# Mutations in a minibinder against a Nostoc pentapeptide repeat protein

The target is a pentapeptide repeat-containing protein from Nostoc sp., possibly a single domain of it.

Target sequence: MTVEELLQRYAAGERDFSGVDLSGANLSGANLSGINLTNADLSSTDLTGSDLTGSDLSGSNFMYSKLRGVRLIGCKFNGTNLLEVEWRTTDFTDVNLSGAINFYSGLLENVLLCNTTMPDSNVITEETYWET

Starting binder sequence: SEAEYVSKKLKNIFEDFEIYKERAKELNILEEVAEPVKEIKKIKEKFDALDAVFGGKESGLKKYQEVFKELSKYHKELFLPVSRAQRAAVAAAQ

Structure prediction before any mutation:
């Protein structure tokens, strides 16, 4: 699926994109809130500064993608592959990462954690800044 | 090359700062972060001038590293106020 096709269908109100192949896509700054990307291939995508608020990412593949400064509140990460994701500057406040795979392999420079559920379901409650 | 890596990393960091500056506008806290925004802008102008000369070539490596060091001082000064304002806005909506 092309980025143009995705954005046109999303703007038309479509939300179910389960299983789509978006590998290598440039989706930086895109508003994709509430999107269903379950089991999708988002490997090597650029999602920098995008809005994925309330999205279902379960079983999707984000390996080698750029997720700097992405909005993730309300996302589902069950079985989501985050191998080598670039997270720099992402605010994980109120984000639930439980069930995510390979989260710690990514670039976690300059990220914020507050009321964040980690992949093992442990909750970081206090405002925590990871410089490196 | 190392110069290309540092130059590209700086471009990404300036992009990230723009994301958070826009969020500060949305949250009506630009005044609170005015000083880091002003300083980052000065550093960006310096970087753009250097990158126009060196274009990521190794001869610019030391200059790119100096910009990176100067810029790193401002990550917390922009990100933390924006995050705190966002949390306050969410709490007020509940």
């Amino acid at each position: 699926m092309t980025v143009e096709e995705l954005l046109q269908r999303y703007a038309a109100g479509e939300r179910d994109f389960s299983g789509v192949d978006l590998s290598g896509a440039n989706l930086s700054g895109a508003n994709l809130s509430g999107i269903n990307l379950t089991n999708a291939d988002l490997s090597s995508t650029d999602l920098t500064g995008s809005d994925l608020t309330g999205s279902d990412l379960s079983g999707s593949n984000f390996m080698y993608s750029k997720l700097r400064g992405v909005r993730l509140i309300g996302c589902k990460f069950n079985g989501t592959n985050l191998l080598e994701v670039e997270w720099r500057t992402t605010d994980f406040t109120d984000v639930n990462l439980s069930g995510a795979i390979n989260f710690y392999s990514g670039l976690l420079e300059n990220v914020l954690l507050c009321n964040t559920t980690m992949p093992d379901s442990n909750v970081i409650t206090e405002e925590t800044y990871w410089e490196t | 090359s190392e110069a290309e890596y540092v130059s590209k990393k700086l471009k990404n960091i300036f992009e990230d700062f723009e994301i958070y500056k826009e969020r500060a506008k949305e949250l009506n806290i630009l005044e609170e972060v005015a000083e880091p925004v002003k300083e980052i802008k000065k550093i960006k102008e310096k970087f753009d001038a250097l990158d126009a000369v060196f274009g990521g070539k190794e001869s610019g490596l030391k200059k790119y590293q100096e910009v990176f060091k100067e810029l790193s001082k401002y990550h917390k000064e922009l990100f933390l106020p924006v995050s705190r304002a966002q949390r306050a806005a969410v709490a007020a909506a509940q």

All structures are computer models, and all binding effects are predicted from them rather than measured.

## Step 1: H75L

Swapping in H75L, on binder helix 3, is predicted to weaken binding, so the starting design remains the baseline. Histidine and leucine both rest against target N110, but binder I19 and R87 lose contacts with target G49 and C114. Leucine may fill this site less well than a flat ring.

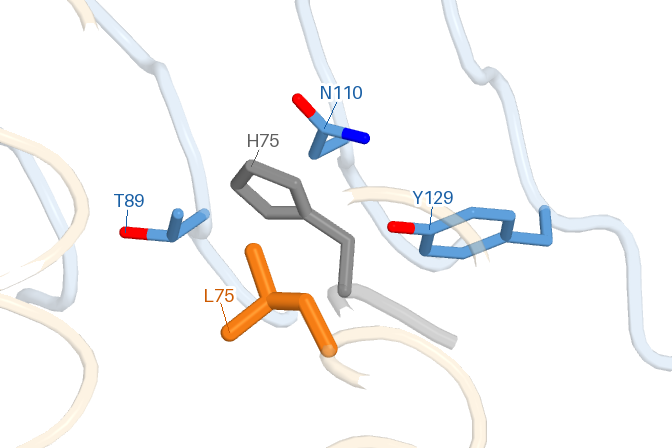
H75L near target T89, N110 and Y129, with the old side chain gray, the new one orange and target residues blue. Here and below, any dashes link polar atoms that lie close in one sampled model; the text follows the consensus of the predictions, so the two can differ.

## Step 2: N12E

With N12E, on helix 1, the modelled hold on the target tightens, and the mutation joins the baseline. Asparagine only leans against target R68, whereas glutamate also forms salt bridges with R68 and R88. This attraction apparently outweighs the nearby negative charge of target E86.

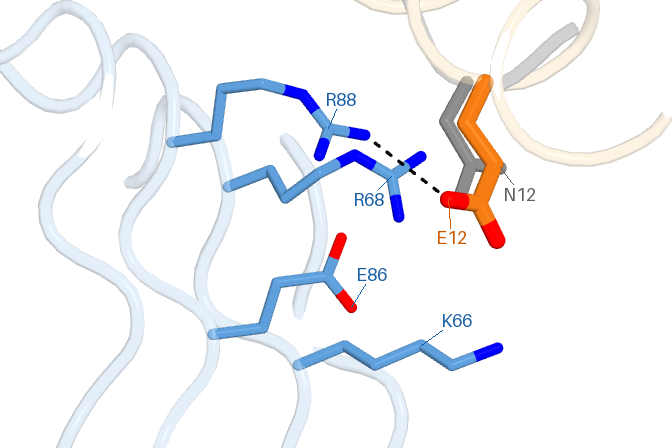
N12E with target K66, R68, E86 and R88.

## Step 3: E4A

Versus the baseline, the E4A variant is expected to bind about equally well and is not kept. Neither side chain at this early helix 1 position makes a lasting contact with the target.

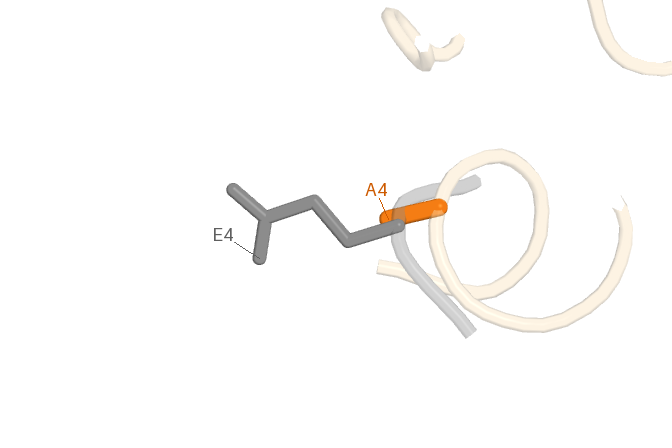
E4A, with no target residue close enough to draw.

## Step 4: I19L

Following I19L, on helix 1, predicted binding is about the same, and isoleucine stays. It lies against target loop residues T48 and G49, while leucine reaches G49 and G69. Binder S83 loses a hydrogen bond to target T93, but the similarly sized side chains seem interchangeable overall.

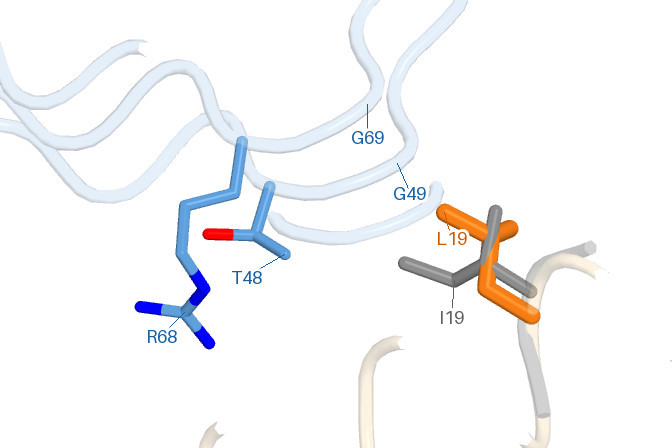
I19L with target T48, G49, R68 and G69.

## Step 5: F79W

Introducing F79W, on helix 3, leaves a far weaker predicted binder and is rejected. Phenylalanine sits against target T89 and L112, where a loop meets a strand. The variant cannot be placed reliably on the target, perhaps because tryptophan is too large for this site.

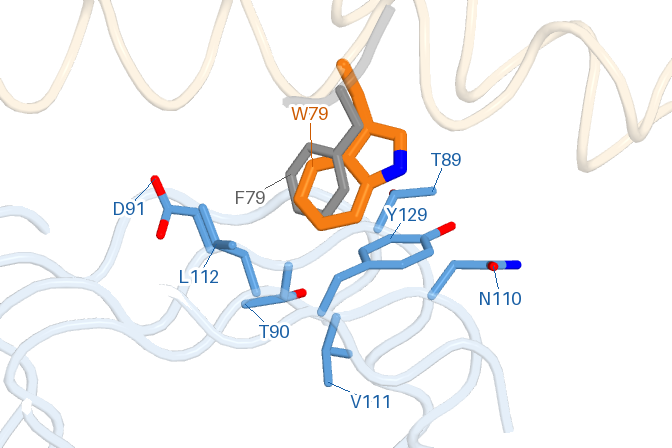
F79W with target T89, T90, D91, N110, V111, L112 and Y129.

## Step 6: R23D and R84K

With R23D and R84K, the computed hold loosens greatly, and both are dropped. On helix 1, R23 lies along target R71 and hydrogen-bonds to the G69 backbone; on helix 3, R84 forms a salt bridge with target E127. No dependable binding arrangement emerges for the variant. Aspartate may be too short to replace arginine's contacts, but the two mutations cannot be judged separately.

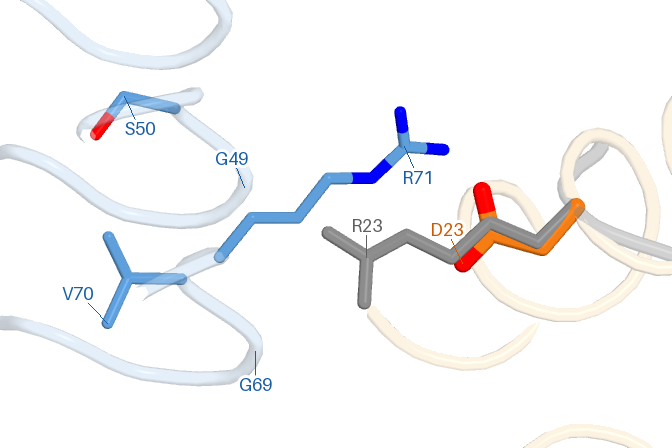
R23D, laid onto the earlier design's pose, with target G49, S50, G69, V70 and R71.

## Step 7: I19F

Compared with the baseline, I19F is predicted to bind far more weakly and is discarded. Isoleucine's contacts with target T48 and G49 give way to an uncertain placement of the binder. Since leucine is tolerated, this loop surface probably lacks room for a rigid aromatic ring.

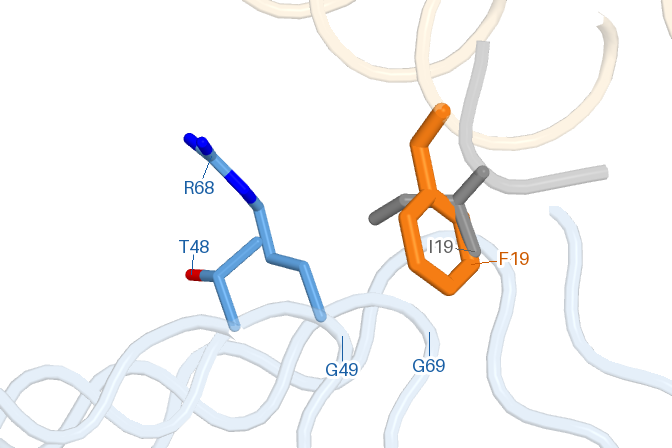
I19F with target T48, G49, R68 and G69.

## Step 8: H75F and Q86N

Following H75F and Q86N, both on helix 3, the target is expected to be bound better, and both enter the baseline. Binder position 75 trades contact with target N110 for T89, while N86 grazes target R71 and I73, which glutamine does not steadily reach. Binder Y5 gains a hydrogen bond to target E109, and K9 and I13 settle against target R88, although binder R87 loses its salt bridge to E127. The phenyl ring may suit the methyl group of T89, but neither mutation can be credited alone.

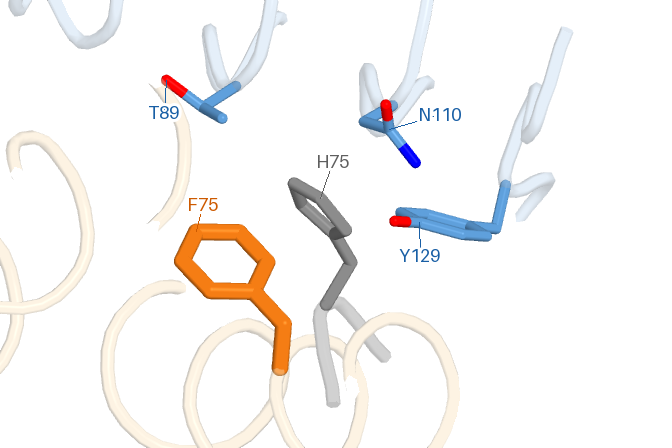
H75F with target T89, N110 and Y129.

## Step 9: I13Q

Swapping in I13Q, on helix 1, leaves predicted affinity about the same, and the baseline stands. Isoleucine's contact with target R88 is replaced by a hydrogen bond to target N110, while binder Y5 loses its bond to E109. These changes seem to cancel.

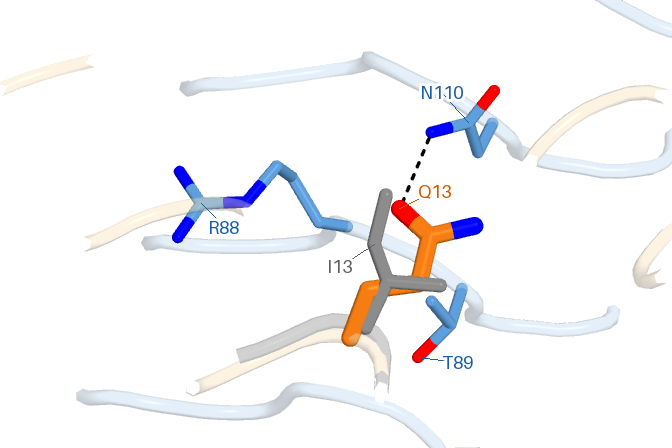
I13Q with target R88, T89 and N110.

## Step 10: D16Q

With D16Q, on helix 1, the modelled hold loosens sharply, so aspartate is retained. It nestles against target R68 and T89, forming a salt bridge with the first and a hydrogen bond with the second. The variant has no reliable bound position, plausibly because glutamine is both uncharged and longer.

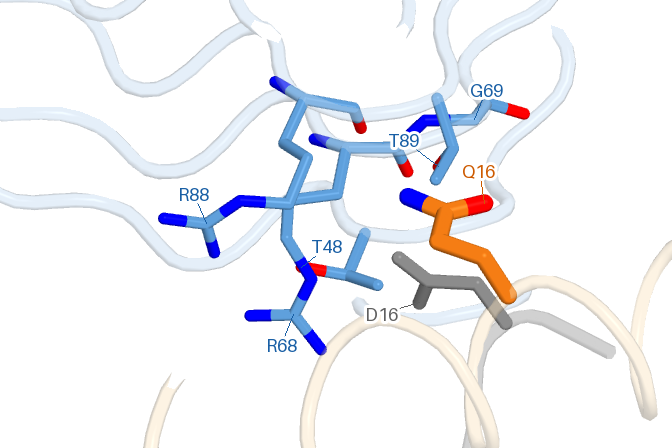
D16Q, laid onto the earlier design's pose, with target T48, R68, G69, R88 and T89.

## Step 11: R87Y

Versus the baseline, R87Y, on helix 3, is a far weaker predicted binder and is not adopted. Tyrosine keeps arginine's contact with target T93 and D94 but cannot form its salt bridge to D94. Helix 1 also loses contacts with target E109, R88 and G69. A new salt bridge between binder K76 and target E131 apparently does not compensate.

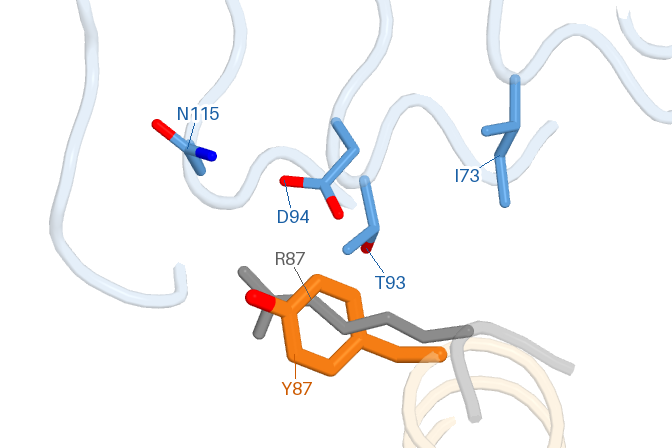
R87Y with target I73, T93, D94 and N115.

## Step 12: R23Y

Following R23Y, computed binding improves, and the mutation is carried forward. Tyrosine gives up arginine's hydrogen bond to the target G49 backbone, but keeps the one to G69 and still lies against R71. The likely benefit is preserving that reach without putting a positive charge beside R71. Binder S72 also gains a hydrogen bond to target N110.

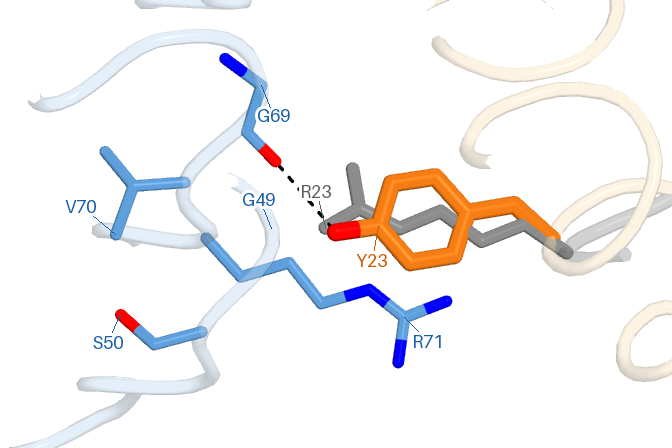
R23Y with target G49, S50, G69, V70 and R71.

## Step 13: E12N

Restoring asparagine with E12N is predicted to weaken binding, so glutamate stays. In this baseline, E12 touches target R68 and forms a salt bridge with R88; asparagine merely rests against R88. Binder E15 and D16 now pair with R88, while K9 and I13 lose contact with it. As in step 2, a negative charge seems preferred here.

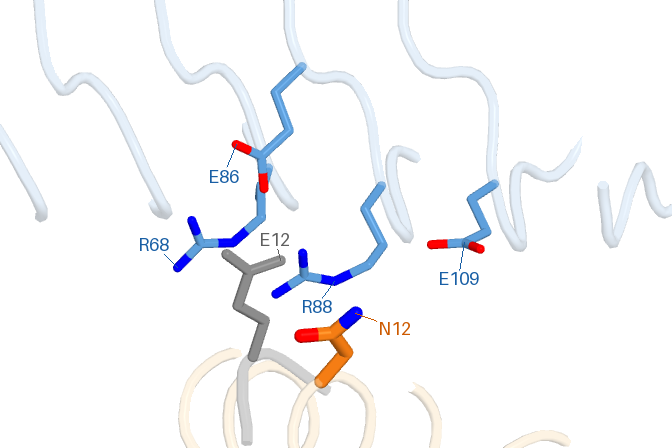
E12N with target R68, E86, R88 and E109.

## Step 14: F79R

With F79R, the predicted hold becomes far looser, and the mutation is rejected. Phenylalanine here is surrounded by target T89, T90, D91, V111, L112 and Y129. Arginine hydrogen-bonds to T89 and N110 but gives up the other contacts. Together with F79W, this suggests a site selective for both size and nonpolar character.

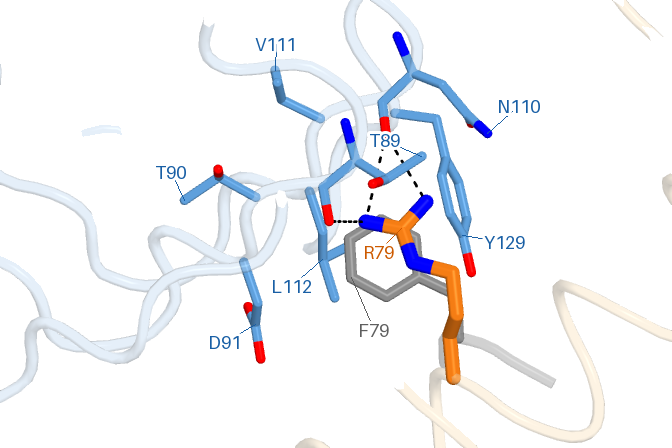
F79R with target T89, T90, D91, N110, V111, L112 and Y129.

## Step 15: I19L and L30E

Against the baseline, the variant with I19L and L30E is expected to bind far more weakly, and neither is kept. L19 retains target G49 and adds G69, while position 30, on helix 2, has no persistent target contact before or after. Binder R87 loses contact with target T93, but the contacts hardly explain so large a drop. Because I19L is neutral in an earlier baseline, L30E is the likelier cause, perhaps by disturbing the binder's own fold.

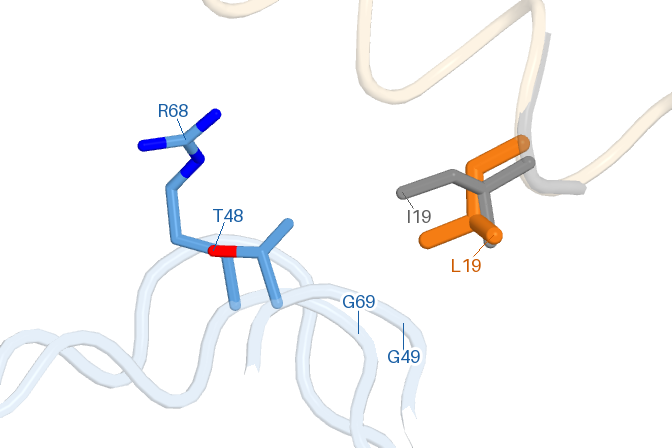
I19L with target T48, G49, R68 and G69.

## Step 16: L10M and E12N

Following L10M and E12N, both on helix 1, modelled binding is worse, and the baseline is unchanged. Neither L10 nor M10 steadily engages the target. N12 hydrogen-bonds to target R88 in place of the salt bridge and loses contact with R68. The neighboring contacts shift as in step 13, suggesting that E12N is enough to explain the decline.

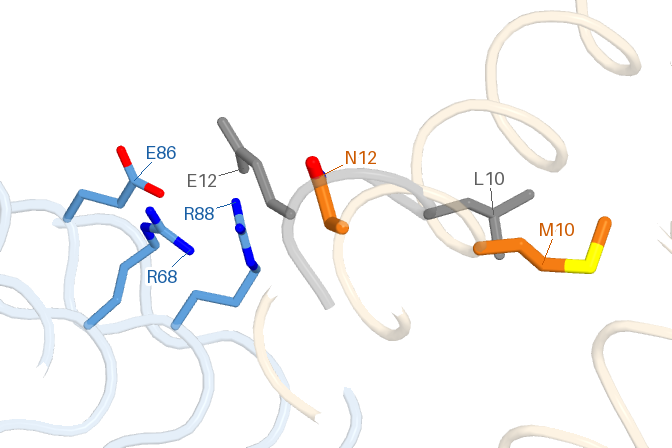
E12N and L10M with target R68, E86 and R88.

## Final design

The best design, from step 12, carries N12E, R23Y, H75F and Q86N. Its interface is modelled with confidence, and it is predicted to bind far better than the starting design.

Final binder sequence: SEAEYVSKKLKEIFEDFEIYKEYAKELNILEEVAEPVKEIKKIKEKFDALDAVFGGKESGLKKYQEVFKELSKYFKELFLPVSRANRAAVAAAQ

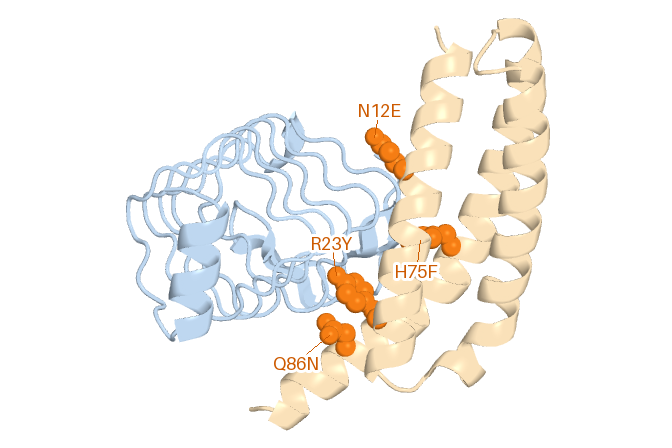
The final complex, with the target pale blue, the binder pale orange and side chains that differ from the start as orange spheres.

## What the target wants from a binder

On binder helix 1, the predictions favor acidic side chains facing target R68 and R88, particularly E12 and D16, and disfavor neutral amides at either position. Position 19 takes isoleucine or leucine against target G49, but not phenylalanine. Position 23 does best with tyrosine, long enough to reach the G69 backbone and uncharged beside R71. Positions 4 and 13 tolerate the changes tried.

On helix 3, they favor phenylalanine at 79, against target T89, L112 and Y129, over tryptophan or arginine. Position 87 prefers arginine, which pairs with target D94, to tyrosine. F75 is favored in combination with N86, whereas leucine at 75 is not. Away from the interface, the predictions tentatively favor keeping L30 nonpolar.